The target is a sulfotransferase family 2 domain-containing protein from Campylobacter.

Target sequence: MELKLFKDYHDKYGCIFIHVPKVAGTSIERVVFETDKWLVGHVRALDYINQDKNKFESYFSFAFVRNPFDRMVSAFHYLKKGGGNDYDKNWANENLKDFDTFEQFVLALQNKNVKDKILSWQHFTPQYKFICDENKNIL

Starting minibinder sequence: MSRFTSYLFVRGRKKLDDSDDDSDSKVFVILVKIEGESFDGGPPTSFRAYLYDPDGRLLPLPPADTEEEIIAEAFRAALEVAEAYRAR

All structures and effects on binding described here are computed predictions, not laboratory measurements.

## Mutant 1: F28D and V29L

With F28D and V29L in the binder's second strand, predicted binding is weaker than for the starting design, which remains the reference. Binder F28 rests against target F60, whereas D28 finds no lasting partner. Binder V29 touches target Q110 and hydrogen-bonds to it through the backbone, while L29 only grazes target L139. Binder V10 also loses target F60, so poorer coverage of that ring is a plausible cause, although neither change is tested alone.

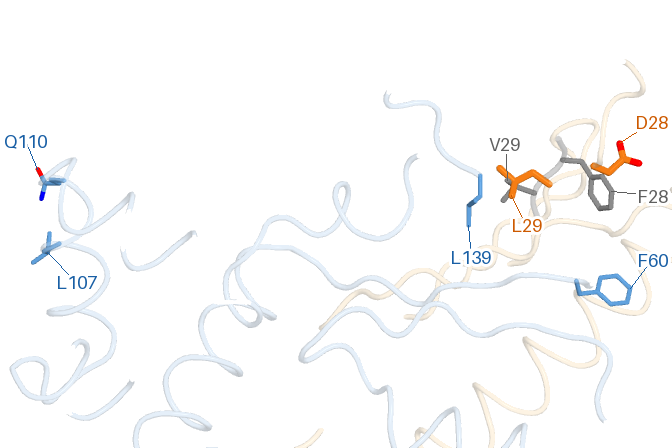
V29L and F28D near target F60, Q110 and L139, with old side chains in gray, new ones in orange and target residues in blue. Dashes in these pictures mark polar contacts in a single prediction; the text follows the consensus of the predictions, so the two can differ.

## Mutant 2: V27N and R86M

The pairing of V27N in the second strand with R86M in the helix is disfavored by the calculation and is dropped. In the reference, binder V27 brushes target Q110, and binder R86 lies against target F60 while hydrogen-bonding to the backbone of target S58. A methionine side chain cannot donate that bond, but the mutant cannot be placed reliably on the target, so the cause is uncertain.

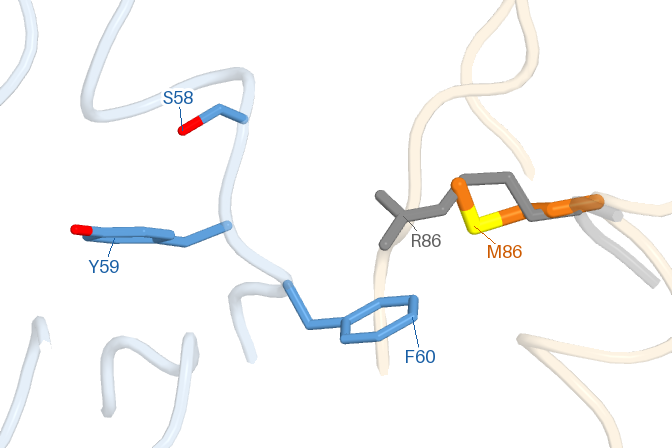
R86M beside target S58, Y59 and F60.

## Mutant 3: L8F and E68A

Combining L8F in the first strand with E68A in the helix leaves computed binding about the same, and neither is kept. Binder F8 reaches target F62 as well as F64, while A68 gives up the glutamate's contact with target V31. Among other shifts, binder R76 gains a salt bridge to target E34 and binder Y7 loses its backbone bond to target V65. The gains and losses may cancel.

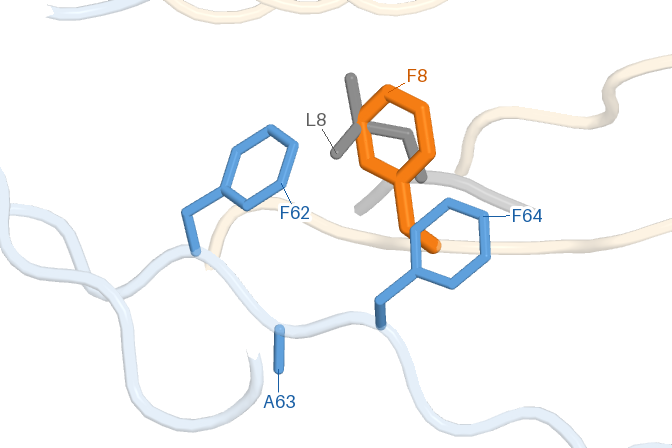
L8F with target F62, A63 and F64.

## Mutant 4: L8E and K33E

Computed binding goes down with L8E and K33E, so the reference stands. Binder L8 normally lies against target F64, and binder K33, in the second strand, forms a salt bridge with target E103. The mutant has no dependable bound arrangement. Either change could be responsible, since one would put a charge on a nonpolar surface and the other would bring like charges together.

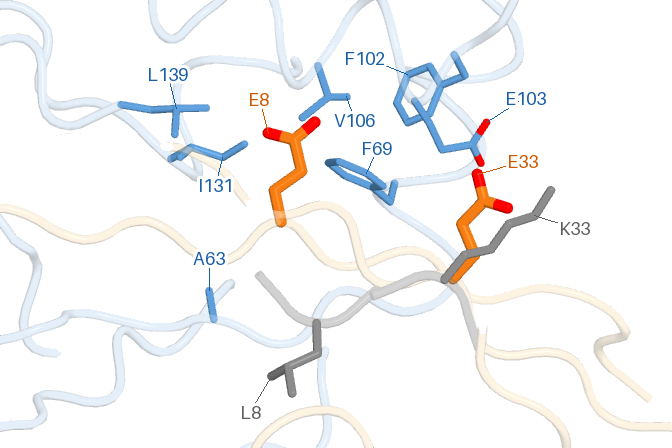
L8E and K33E laid onto the reference pose, with target A63, F69, E103 and V106 among the residues drawn.

## Mutant 5: S6L

The single change S6L in the first strand makes predicted binding stronger, and this mutant becomes the reference. Binder S6 contacts target F64, and leucine keeps that contact while extending to target V23. The larger, nonpolar side chain probably helps by burying hydrophobic surface that serine cannot reach.

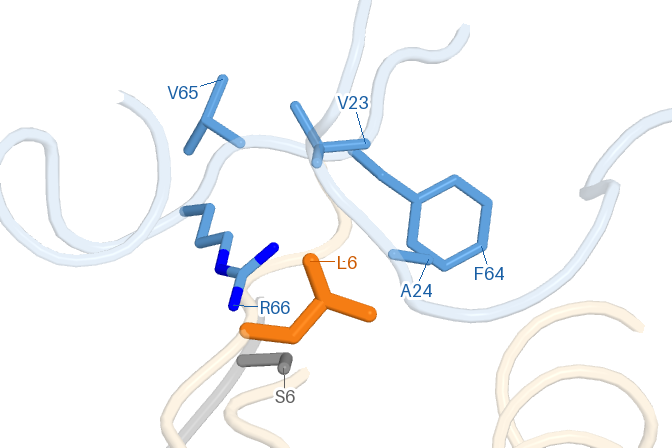
S6L among target V23, A24, F64, V65 and R66.

## Mutant 6: F9V and E68Q

F9V in the first strand, together with E68Q, makes little difference to predicted binding, and the reference is retained. Binder V9 preserves the backbone hydrogen bond to target A63 but lacks the phenylalanine's contact with target V65. Binder Q68 stays against target V31 and adds T26. Because strand pairing uses main-chain atoms, it can plausibly survive a smaller hydrophobic side chain.

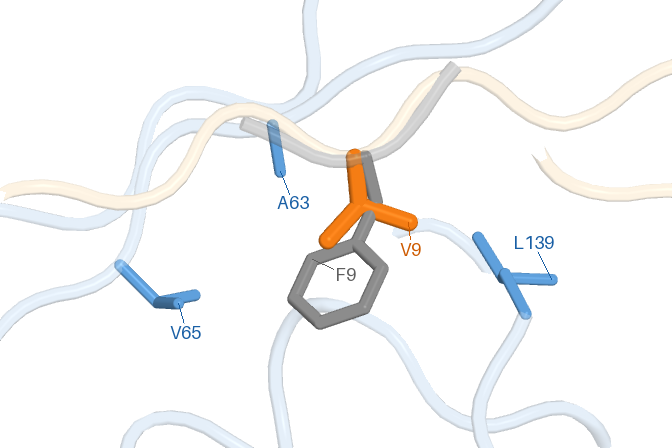
F9V near target A63, V65 and L139.

## Mutant 7: F9L and E68L

The calculation neither favors nor disfavors F9L with E68L, and the pair is set aside. Binder L9 also holds the backbone bond to target A63 without contacting V65, and binder L68 meets target S27 as well as V31. Elsewhere, binder L6 loses target V23 and binder V10 loses target F60, with no evident net cost.

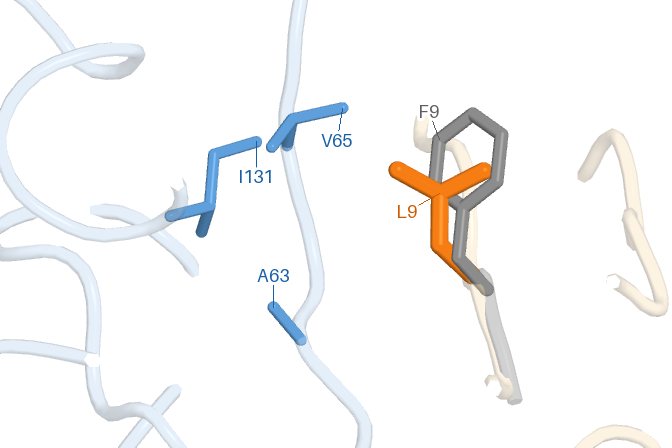
F9L near target A63, V65 and I131.

## Mutant 8: E68S

E68S alone leaves computed binding essentially level and is not carried forward. Binder S68 trades the glutamate's packing against target V31 for a hydrogen bond to target T26, whose backbone also gains a bond from binder E67. Along with the alanine, glutamine and leucine mutants, this suggests that position 68 is permissive.

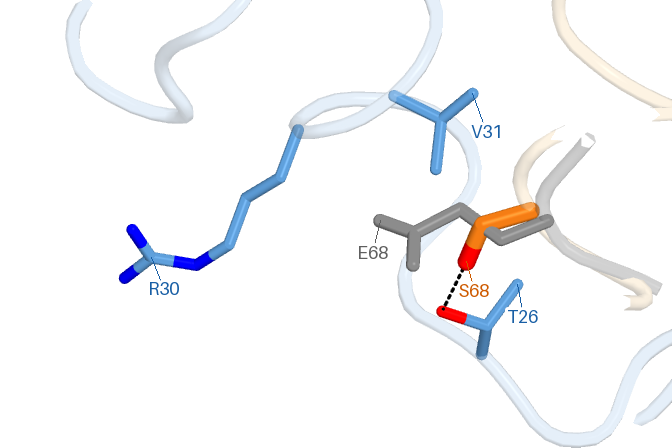
E68S beside target T26, R30 and V31.

## Mutant 9: Y7W and V10F

Computed binding goes up when Y7W and V10F enter the first strand, and both join S6L in the reference. Their partners are unchanged: binder W7 keeps the backbone bond and packing with target V65, and binder F10 lies against target F60 and F62. Nearby, binder F9 moves from target V65 to L139, binder F75 gains target C15, and binder F28 leaves target F60. Larger rings may cover the same nonpolar surface more fully, though the credit cannot be divided between them.

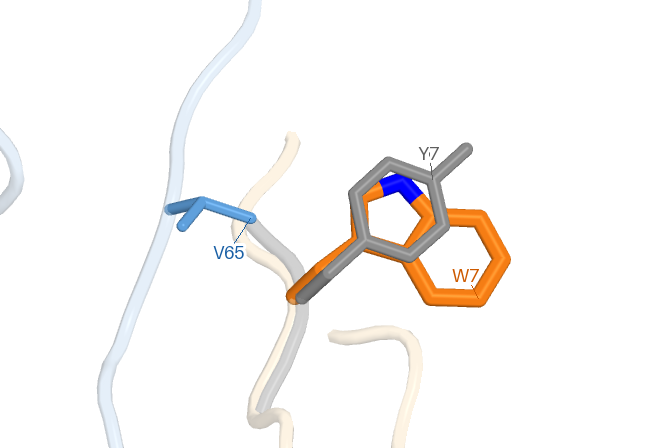
Y7W next to target V65.

## Mutant 10: I71M

Predicted binding holds steady with the helix change I71M, which is not adopted. Binder M71 retains target I28 and F64 and exchanges V31 for A24, while binder E67 and E68 gain polar contacts with target T26 and R30, respectively. This hydrophobic patch appears to accept either a branched or a flexible side chain.

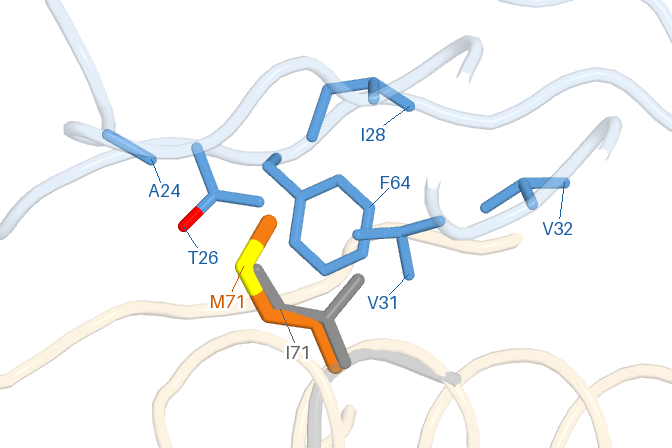
I71M among target A24, I28, V31 and F64.

## Mutant 11: F4V and R13N

F4V and R13N, at opposite ends of the first strand, make predicted binding far weaker and are discarded. Binder position 4 only skims the target in either form, but N13 loses the salt bridge from R13 to target E57. The whole binder shifts, and its L6 comes away from target V23 and F64. The salt bridge may help hold the strand in place, although a role for F4 cannot be excluded.

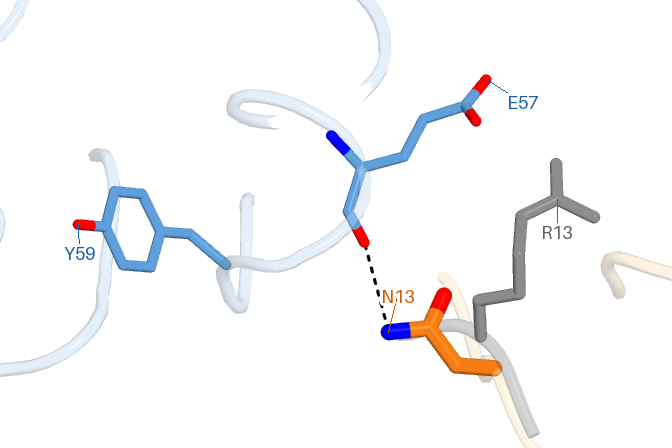
R13N with target E57 and Y59.

## Mutant 12: R11N and E68L

The calculation disfavors the first-strand change R11N combined with E68L, leaving the reference as it is. Binder N11 keeps the backbone pairing with target S61 and adds hydrogen bonds to target Y59 and S61, but loses the arginine's salt bridge to E57 and its packing against L139. Binder L68 contacts target S27 instead of V31. Since E68L is tolerated in mutant 7, the shorter side chain at position 11 is the likelier cause.

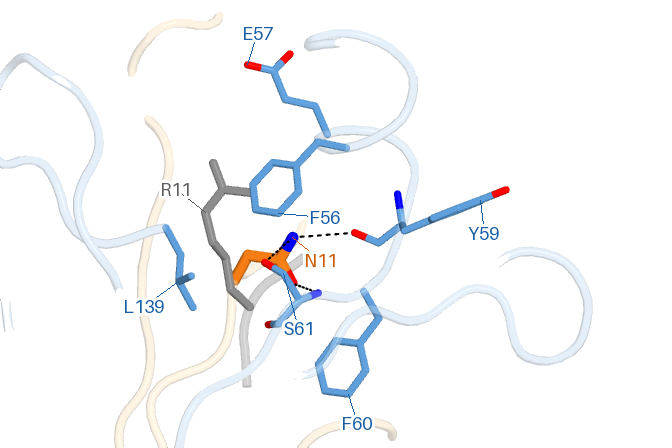
R11N among target E57, Y59, S61 and L139.

## Mutant 13: A72V

A72V in the helix has no clear effect on computed binding and is not kept. Binder V72 settles against target V31, which alanine hardly reaches, but binder I71 loses its own contact with that residue. One hydrophobic contact seems simply to replace another.

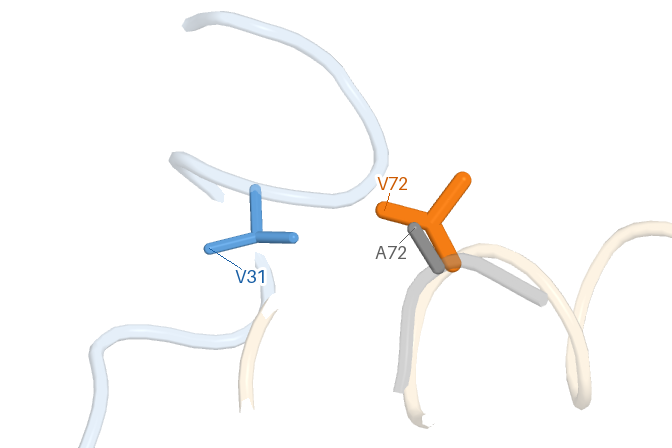
A72V beside target V31.

## Mutant 14: L8M and A82M

Predicted binding is weaker with L8M in the first strand and A82M in the helix, so both are dropped. Each methionine keeps its predecessor's partners: target F62 and F64 at position 8, and target F60 at position 82. However, binder F10 loses target F60 and binder I71 loses target V31. The longer side chains may disturb neighboring packing, but the contacts give no firm explanation.

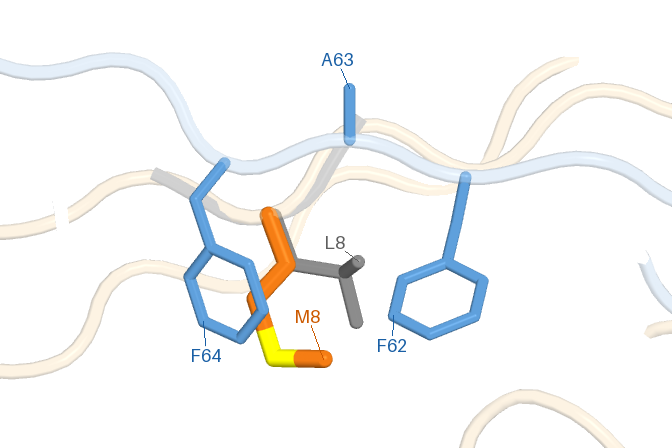
L8M with target F62, A63 and F64.

## Mutant 15: L8D and R13K

With L8D and R13K, computed binding goes down sharply, and the reference is unchanged. No trustworthy complex emerges. In the reference, binder L8 covers target F62 and F64, and binder R13 pairs with target E57. Lysine preserves the positive charge, whereas aspartate is poorly suited to an aromatic patch. L8D is therefore the stronger suspect, in line with the mutant containing L8E, though neither is tested alone.

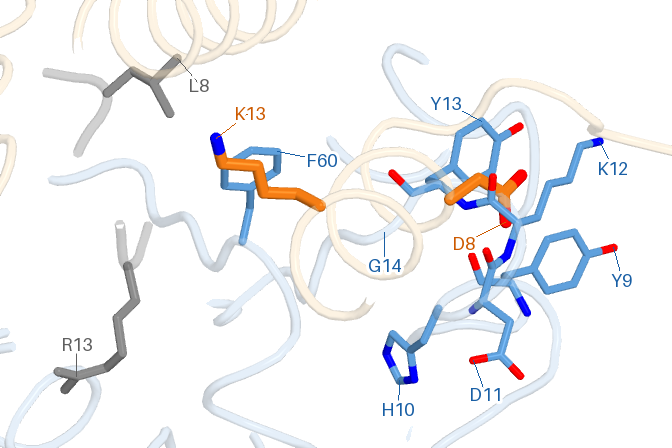
L8D and R13K laid onto the reference pose, with target Y9 through G14 and F60 drawn.

## Mutant 16: F9I and R11K

The combination of F9I and R11K is favored by the calculation and becomes the reference. Binder I9 contacts both target V65 and L139, where F9 reaches only L139, and keeps the backbone bond to target A63. Binder K11 loses the salt bridge to target E57 but still pairs with target S61 and, unlike asparagine, lies against L139. That salt bridge thus appears dispensable here, and the benefit may come from a better fit around target V65 and L139.

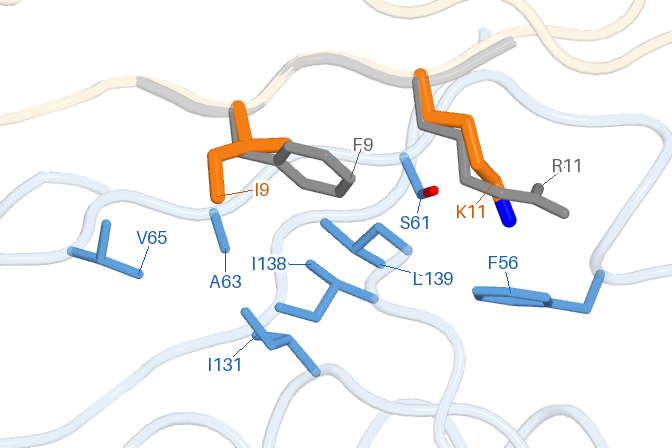
F9I and R11K near target S61, A63, V65 and L139.

## Mutant 17: I9A and R86E

I9A with R86E gives much weaker predicted binding and is rejected. The binder's placement is too uncertain for new contacts to be read. Alanine would remove most of the side chain that binder I9 sets against target V65 and L139, and R86E reverses the charge of a residue resting on target F60. Either or both could account for the loss.

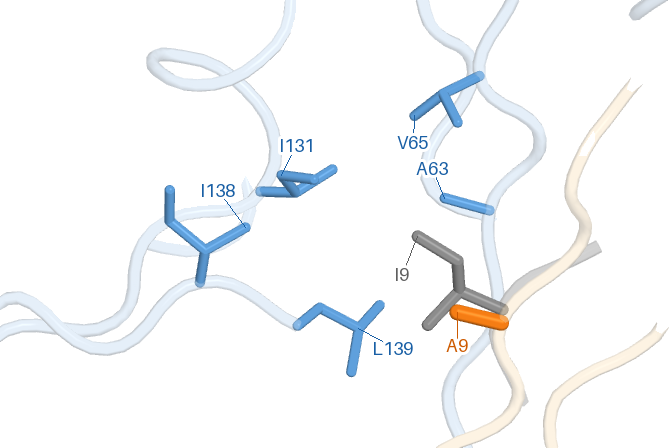
I9A near target A63, V65, I131, I138 and L139.

## Mutant 18: I9L and V29T

Predicted binding is stronger with I9L and V29T, and both pass into the reference. Binder L9 keeps the backbone bond to target A63 and the contact with V65 but leaves L139, which binder T29 now touches lightly. In the helix, binder F75 and L79 both gain target Y13. As leucine at position 9 brings no gain in mutant 7, the benefit may depend on T29 or on the other accumulated changes; the local contacts do not settle this.

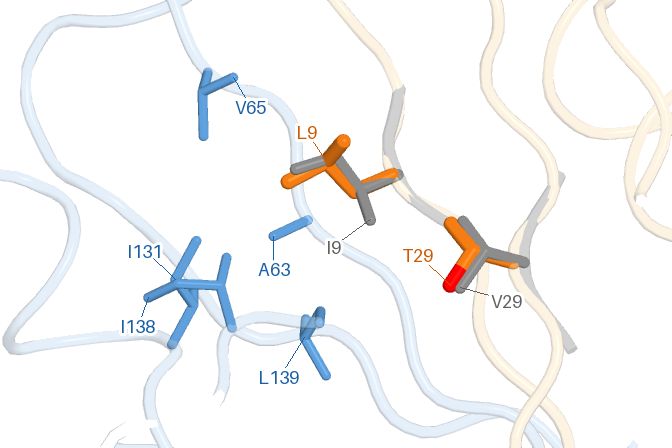
I9L and V29T with target A63, V65, I131, I138 and L139.

## Mutant 19: K26E and A72V

Computed binding stays about the same with K26E in the second strand and A72V, and neither is adopted. Binder position 26 has no persistent target partner with either charge. Binder V72 again takes over target V31 from binder I71, repeating the apparently even exchange of mutant 13.

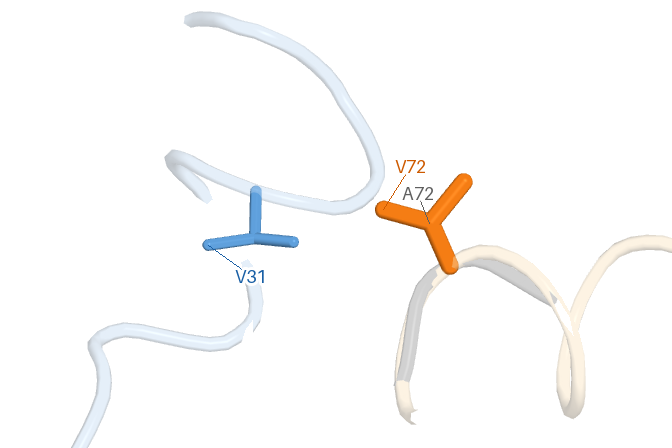
A72V next to target V31.

## The final design

Mutant 18 is the best design overall, with far stronger predicted binding than the start and a confidently modelled interface. It carries S6L, Y7W, F9L, V10F, R11K and V29T.

Final sequence: MSRFTLWLLFKGRKKLDDSDDDSDSKVFTILVKIEGESFDGGPPTSFRAYLYDPDGRLLPLPPADTEEEIIAEAFRAALEVAEAYRAR

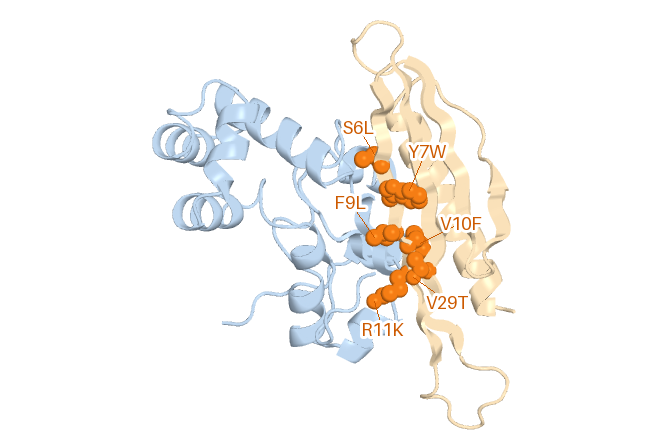
The whole final complex, with the target in pale blue, the binder in pale orange and side chains that differ from the start as orange spheres.

## What the predictions favor

The predictions favor a binder strand that pairs with the target's strand, with backbone bonds from binder positions 7, 9 and 11 to target V65, A63 and S61. Every favored mutant changes this strand. Its preferred side chains are mostly hydrophobic: leucine at 6 for target V23 and F64, leucine at 8 for target F62 and F64, and leucine or isoleucine at 9 for target V65. Large aromatics at 7 and 10 are favored as a pair. Long, positively charged residues suit the strand's end, where binder K11 reaches target L139 and binder R13 pairs with target E57.

The binder's helix supplies the rest of the interface. Hydrophobic I71 and F75 cover target I28, V31, V32, F62 and F64, while binder L79, A82, E83 and R86 gather around target F60. Binder position 68 tolerates varied chemistry, and methionine at 71 or valine at 72 brings no computed gain.

The warnings all come from paired changes and are correspondingly less certain. The predictions argue against acidic residues at binder position 8, alanine at 9, short polar residues at 11 or 13, and replacing binder F28 with aspartate, A82 with methionine, or R86 with methionine or glutamate near target F60.